# Fitting a nanobody to an RNA polymerase alpha domain

This site mixes oily side chains, which favor burial, with charged ones, which need partners once water is pushed aside. It lies mainly on helices of an RNA polymerase alpha subunit C-terminal domain-containing protein from Fulvivirga.

Target: MTNSSSKILLTPIDKLSVDRQLIAFMQQHGMRTLEELLRYGVPDLKKMKGFNDDILFQLMDLLHSVGVMHRLSQWPKQ

Starting nanobody: QVQLVEYGGGSVQAGGYLRLSCVASGSVSSISGVGWYRQAPGKERELVASIFLGDWKDYADSVKGRFTISRDNAKNTVYLQMNSLKPEDTAVYYCAAYERGRPSKKYWGQGTQVTVSS

In silico complex, binder last:
């Protein structure tokens, strides 16, 4: 089965139409793609230097738009 | 645009509970997520609970297990159930709504005071 979401997950983040804060945060931590970012859960991301609430909301909006919210391994339930 | 109004603040003793409501009006379909923030005197405003599209939720460590965020889409309302309240929860509580596709654009309510006495 082909999943069009996987093409977006492998696209360099600076090639996506996303806010520069998210790009800068990911680059600061050596993450080039959403696939790399999704190896972390939200609790882990929140501990990384430079993570803030604007980035949290940007990320969640992006992940919802591409249909991969279920990939967050430490996502709080309810 | 979007207007937000908070309800449900008040004074309670430690160990008590309150339920806050954030009622949204206007272009509510443009909202991608809602956060509850709080600001105590002399402190910076902090995010304590968030709810996103798809009903995903997140909490600050300081309130996890005590606060629950939820949503009633029919009423365009986001709730914050606050249990086991402590004096350090005393603050003005604000809801904020983030605009879909515009991550730096958000709307704020005017806030509601929560006071927890020991």

Nothing here is measured: all structures and binding effects are computed. Numbering is sequential along each chain, and residues belong to the binder unless labelled as the target's.

## Round 1: F52R+S104K

Q: F52 in CDR2 rests against target L56, F57 and M60, while S104 in CDR3 grazes target D19 and Q21. Does F52R+S104K undermine the starting design?

A: Yes, predicted binding falls sharply. No reliable pose emerges. Charge in an oily patch is a plausible cause, but neither swap is isolated.

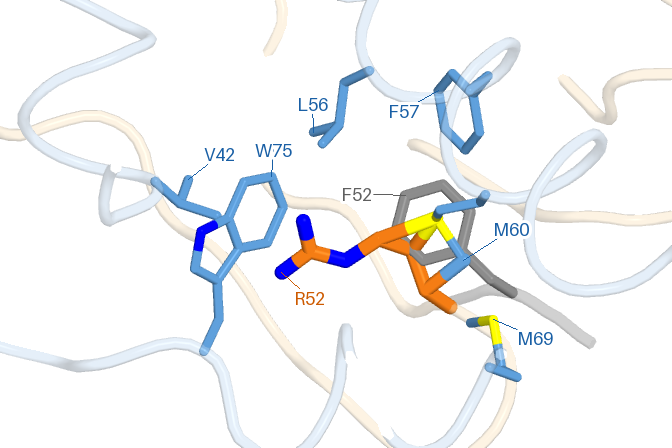
F52R near target L56, F57 and M60, with the old side chain gray, the new one orange and target residues blue. Only one of the repeated predictions is pictured each time, with dashes for its possible hydrogen bonds; only those that persist from model to model count as bonds in the text.

## Round 2: L53Y+G101I

Q: L53 in CDR2 touches target H64, and G101 in CDR3 makes a backbone hydrogen bond to target D61. Is the effect of L53Y+G101I positive, negative or null?

A: Negative, the model predicts. Y53 still meets target H64, but I101 loses the bond, which may contribute. Contacts with target K46 and Q58 are also lost elsewhere.

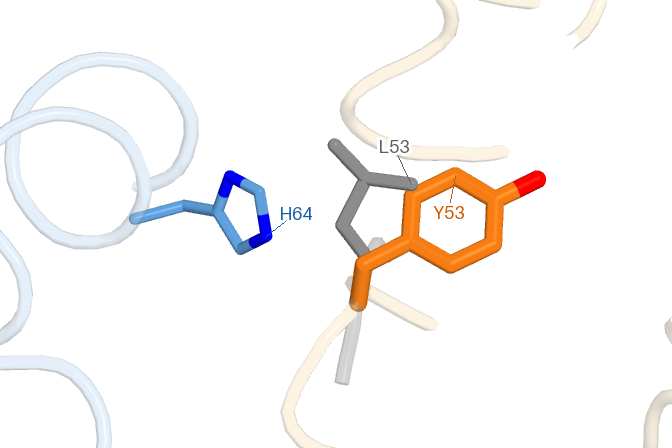
L53Y beside target H64.

## Round 3: K57T+D58F

Q: In CDR2, K57 has no steady partner and D58 forms a salt bridge with target K46. Would K57T+D58F make binding worse or better?

A: Far worse, by prediction. The binder cannot be placed with confidence, possibly because phenylalanine cannot replace the charge pair.

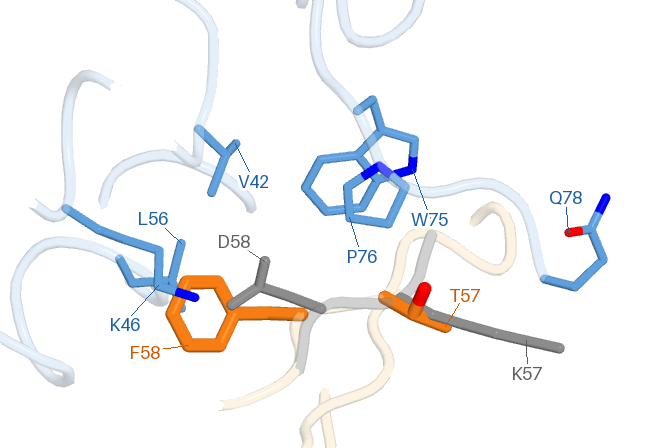
K57T+D58F laid onto the earlier pose, near target V42, K46 and L56.

## Round 4: P103S

Q: P103 in CDR3 lies against target D19 and Q58. How does binding shift, if at all, with P103S?

A: Predicted binding shifts upward, and P103S is carried forward. Serine only grazes those residues, but R102 now bonds to the backbone of target S17 and touches target V18. Removing proline's ring may let the loop settle better.

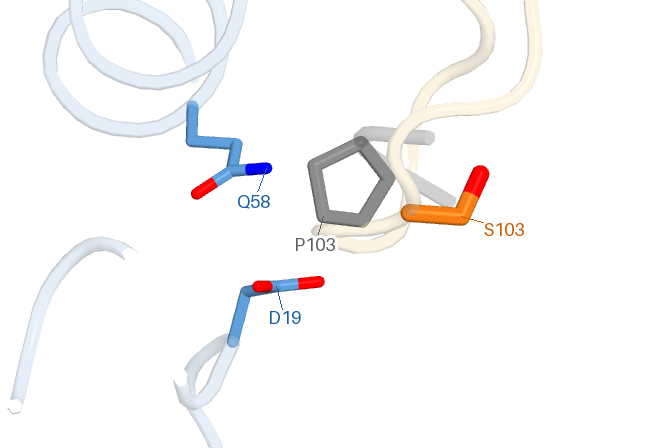
P103S beside target D19 and Q58.

## Round 5: I31R

Q: I31 in CDR1 has no steady target contact. Does I31R improve on the best design so far?

A: No, modelled binding worsens. Arginine finds no partner either. S103 gains a bond to target D19, but S32 and G101 release target D61 and R102 releases target S17, suggesting an indirect effect.

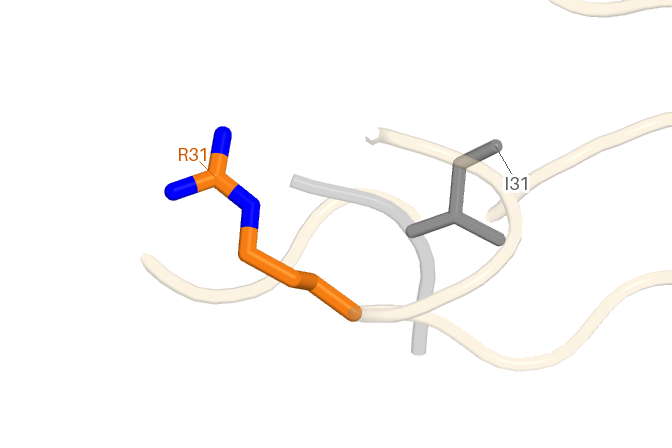
I31R, with no target residue close enough to draw.

## Round 6: F52L+R100I

Q: F52 covers target L56, F57 and M60, while R100 in CDR3 brushes target D61. Does F52L+R100I undermine the best design so far?

A: Yes, severely, in the prediction. No dependable pose appears. Leucine may fill the patch less well than a ring, though R100I could also be responsible.

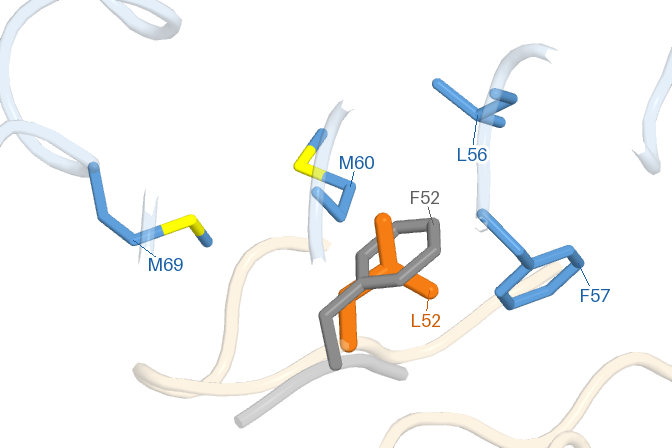
F52L near target L56, F57 and M60.

## Round 7: W56L+Y98R

Q: W56 in CDR2 touches target M60 and M69. Y98 in CDR3 hydrogen-bonds to target D54 and leans on target F57. Is W56L+Y98R positive, negative or null for affinity?

A: Positive, as computed, and both swaps join P103S. Binder L56 keeps target M69. R98 still meets target F57 and forms salt bridges with target D53 and D54. S103 gains target F57, Q58 and D61, while S32 and R102 lose contacts. Pairing the two acids is an attractive explanation, but credit cannot be divided between the swaps.

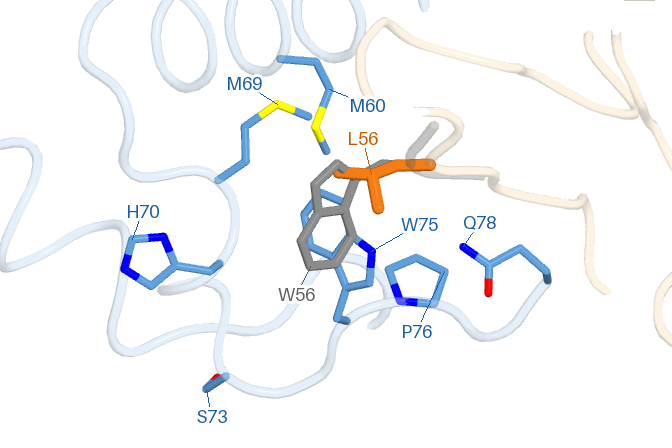
W56L near target M60 and M69.

## Round 8: G101Y

Q: G101 bonds through its backbone to target D61. Would G101Y make binding worse or better?

A: Neither, by prediction, so glycine stays. The bond survives, presumably because it needs no particular side chain.

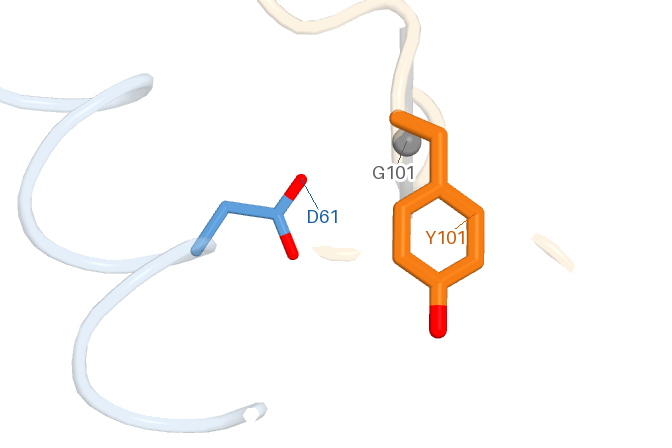
G101Y beside target D61.

## Round 9: D58I

Q: D58 lies against target K46 and pairs with its charge. How does binding shift, if at all, with D58I?

A: Predicted binding shifts steeply downward. Isoleucine touches target L56 and W75 instead, and R98 and S103 lose some contacts. Oily packing apparently cannot replace the salt bridge.

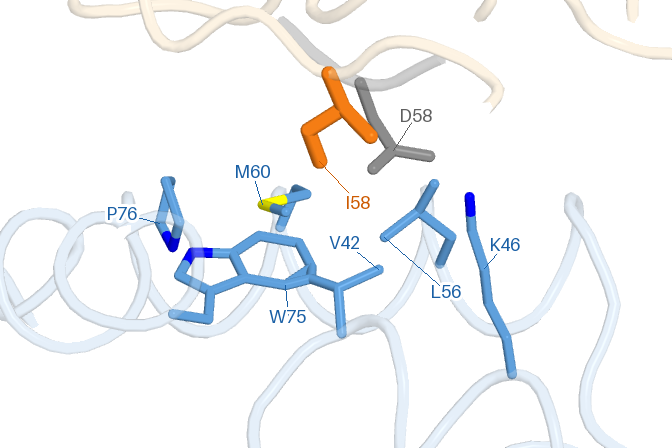
D58I near target K46, L56 and W75.

## Round 10: F52Y+D58F

Q: F52 occupies the oily patch, and D58 pairs with target K46. Does F52Y+D58F improve binding?

A: No, modelled binding is much worse. Y52 keeps the patch, and F58 touches target V42, K46 and L56. The salt bridge and Y59's backbone bond to target K46 vanish, though either swap could cause the drop.

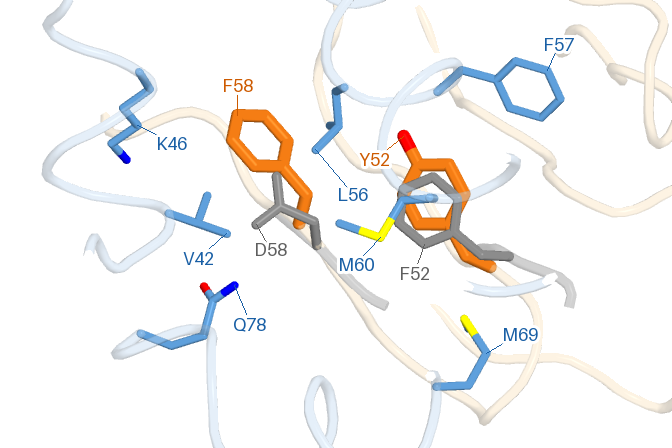
F52Y+D58F near target K46, L56, F57 and M60.

## Round 11: F52Y

Q: F52 sits on target L56, F57 and M60. Does F52Y alone undermine the best design so far?

A: Yes, the predicted loss is large. Tyrosine touches the same residues, but S103 loses target F57, Q58 and D61. The added hydroxyl may be costly to bury or may nudge the binder out of position.

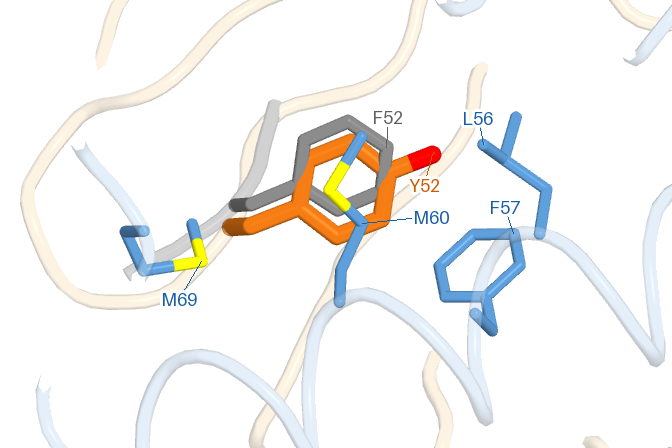
F52Y against target L56, F57 and M60.

## Round 12: L53G

Q: L53 leans on target H64. Is the effect of L53G positive, negative or null?

A: Negative, in the model. Glycine only skims target H64 and M69, so leucine's bulk probably supplies useful packing.

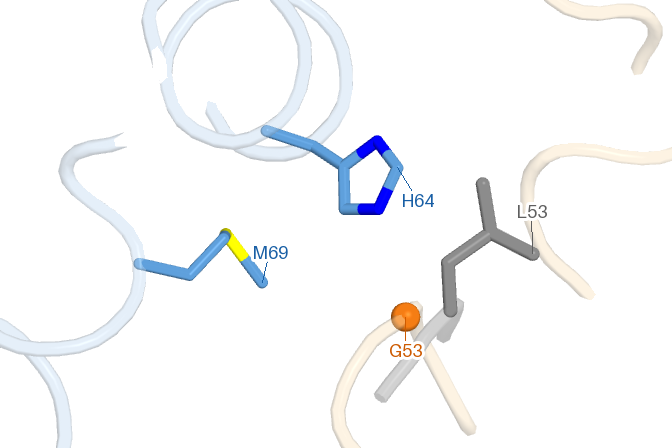
L53G near target H64 and M69.

## Round 13: L56F

Q: Binder L56 touches target M69. Would L56F make binding worse or better?

A: Neither, as computed, so leucine stays. The ring reaches target V42, M60, M69 and L72, but wider contact brings no predicted gain.

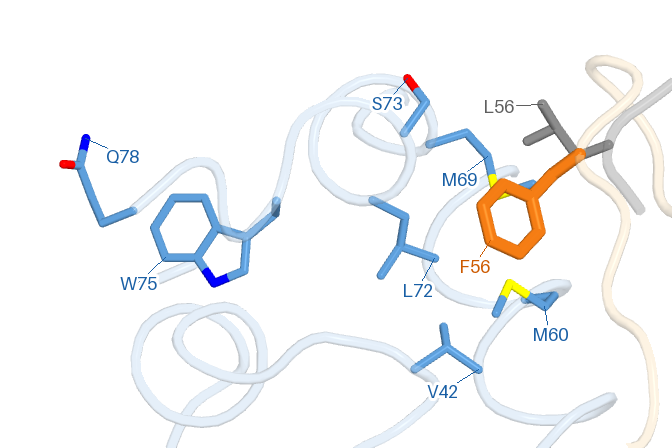
L56F among target V42, M60, M69 and L72.

## Round 14: I31R+L56F

Q: I31 lacks a steady partner, and binder L56 meets target M69. How does binding shift, if at all, with I31R+L56F?

A: Predicted binding holds about level, and neither swap is kept. R31 remains unpaired, F56 touches target M69 and L72, and S32 replaces G101 in bonding to target D61. The contacts do not clearly explain why I31R is tolerated here.

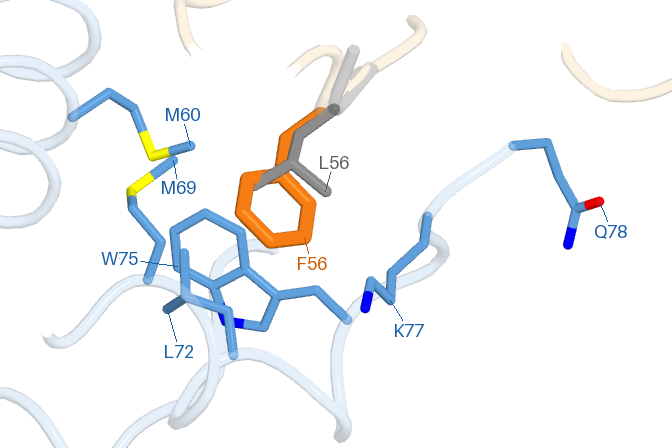
L56F near target M69 and L72.

## Round 15: R100P+S104G

Q: R100 grazes target D61, and S104 grazes target D54 and Q58. Does R100P+S104G improve binding?

A: No, it is predicted to be far worse. P100 still grazes target D61, while G104 has no steady contact. S32 gains a bond to target D61, but G101 loses its own and S103 leaves target F57 and Q58. Altered backbone flexibility may reshape CDR3.

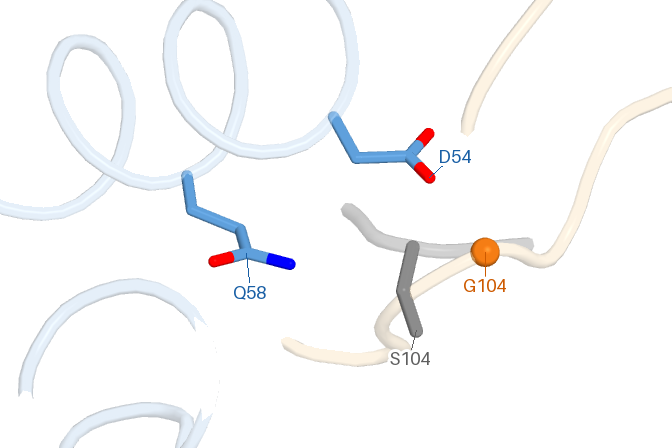
S104G near target D54 and Q58.

## Round 16: F52Y+L53G

Q: F52 covers the oily patch, and L53 meets target H64. Does F52Y+L53G undermine that fit?

A: Yes, computed binding drops heavily. Y52 trades target L56 for target D61, H64 and M69, hydrogen-bonding to the acid, while G53 has no steady contact. Each swap also hurts alone, and the new bond apparently cannot compensate.

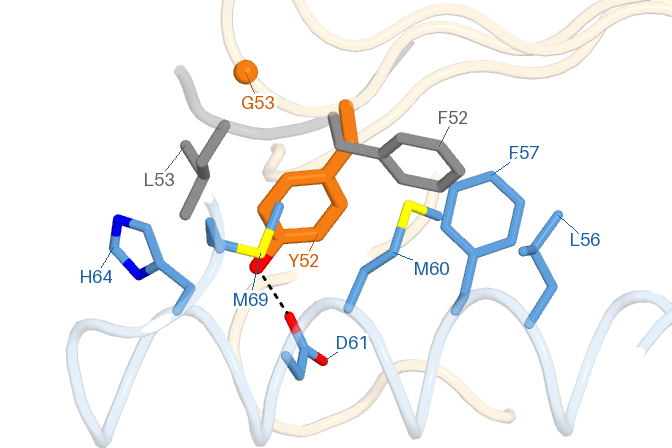
F52Y+L53G near target F57, M60, D61 and H64.

## Round 17: Y59M

Q: Y59 in CDR2 makes a backbone hydrogen bond to target K46. Is the effect of Y59M positive, negative or null?

A: Roughly null, by prediction, and tyrosine stays. Methionine merely brushes target K46, suggesting that this bond is dispensable.

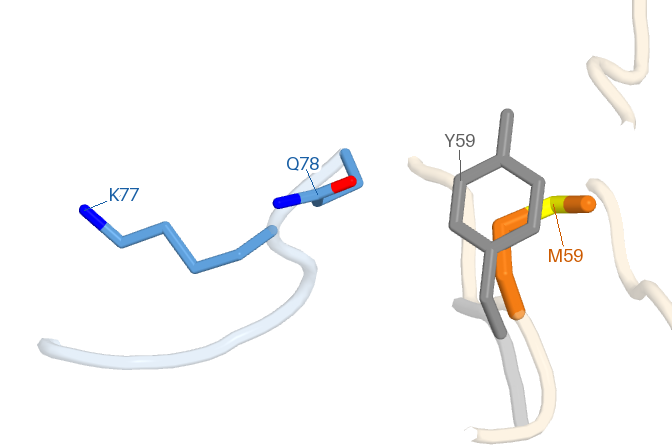
Y59M near target K77 and Q78.

## Round 18: V34F+D55V

Q: V34 in CDR1 skims target F57, and D55 in CDR2 has no steady partner. Would V34F+D55V make binding worse or better?

A: Much worse, the model predicts. Neither position gains contacts, but F52 slides from target L56 toward target D61 and M69, and K64 approaches the like-charged target K46. One or both swaps may distort the loops.

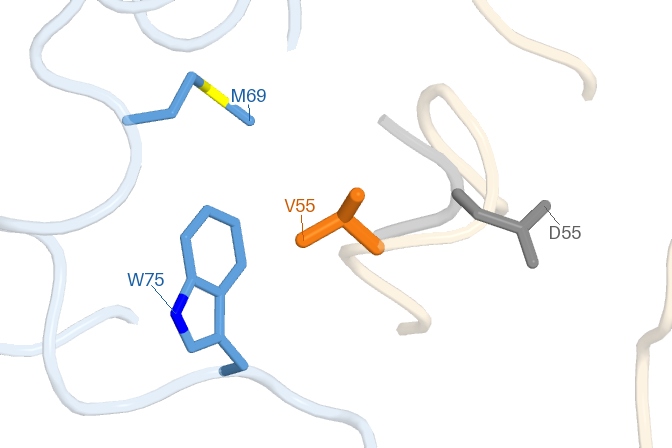
D55V near target M69 and W75.

## The resulting design

The best design overall is W56L+Y98R+P103S. It is predicted to bind better than the start, with moderate confidence in its interface.

Final sequence: QVQLVEYGGGSVQAGGYLRLSCVASGSVSSISGVGWYRQAPGKERELVASIFLGDLKDYADSVKGRFTISRDNAKNTVYLQMNSLKPEDTAVYYCAARERGRSSKKYWGQGTQVTVSS

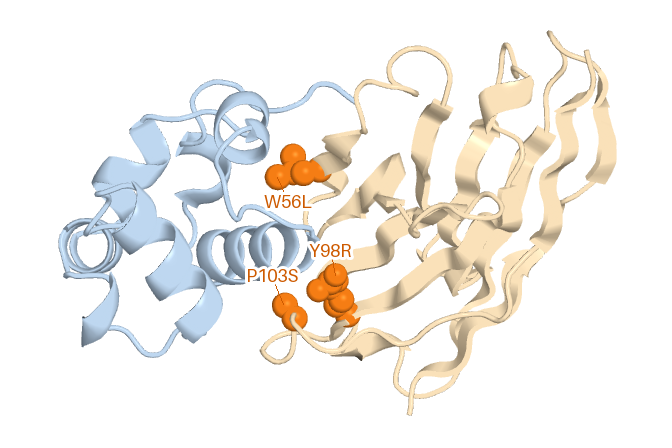
The final complex, with the target pale blue, the binder pale orange and the W56L+Y98R+P103S side chains as orange spheres.

## What this target wants

The predictions favor an oily center flanked by matched charges. Phenylalanine at 52 covers target L56, F57 and M60. Leucine at 53 meets target H64, and either leucine or phenylalanine at 56 meets target M69. Aspartate at 58 pairs with target K46, while R98 and K106 pair with target D53 and D54, and framework Y37 hydrogen-bonds to target D53. Serine is favored over proline at 103.

The predictions argue against replacing F52, even with tyrosine, making 58 hydrophobic, or removing the side chain at 53. They also call for caution at loop positions with little direct contact, where swaps can disturb the interface from a distance.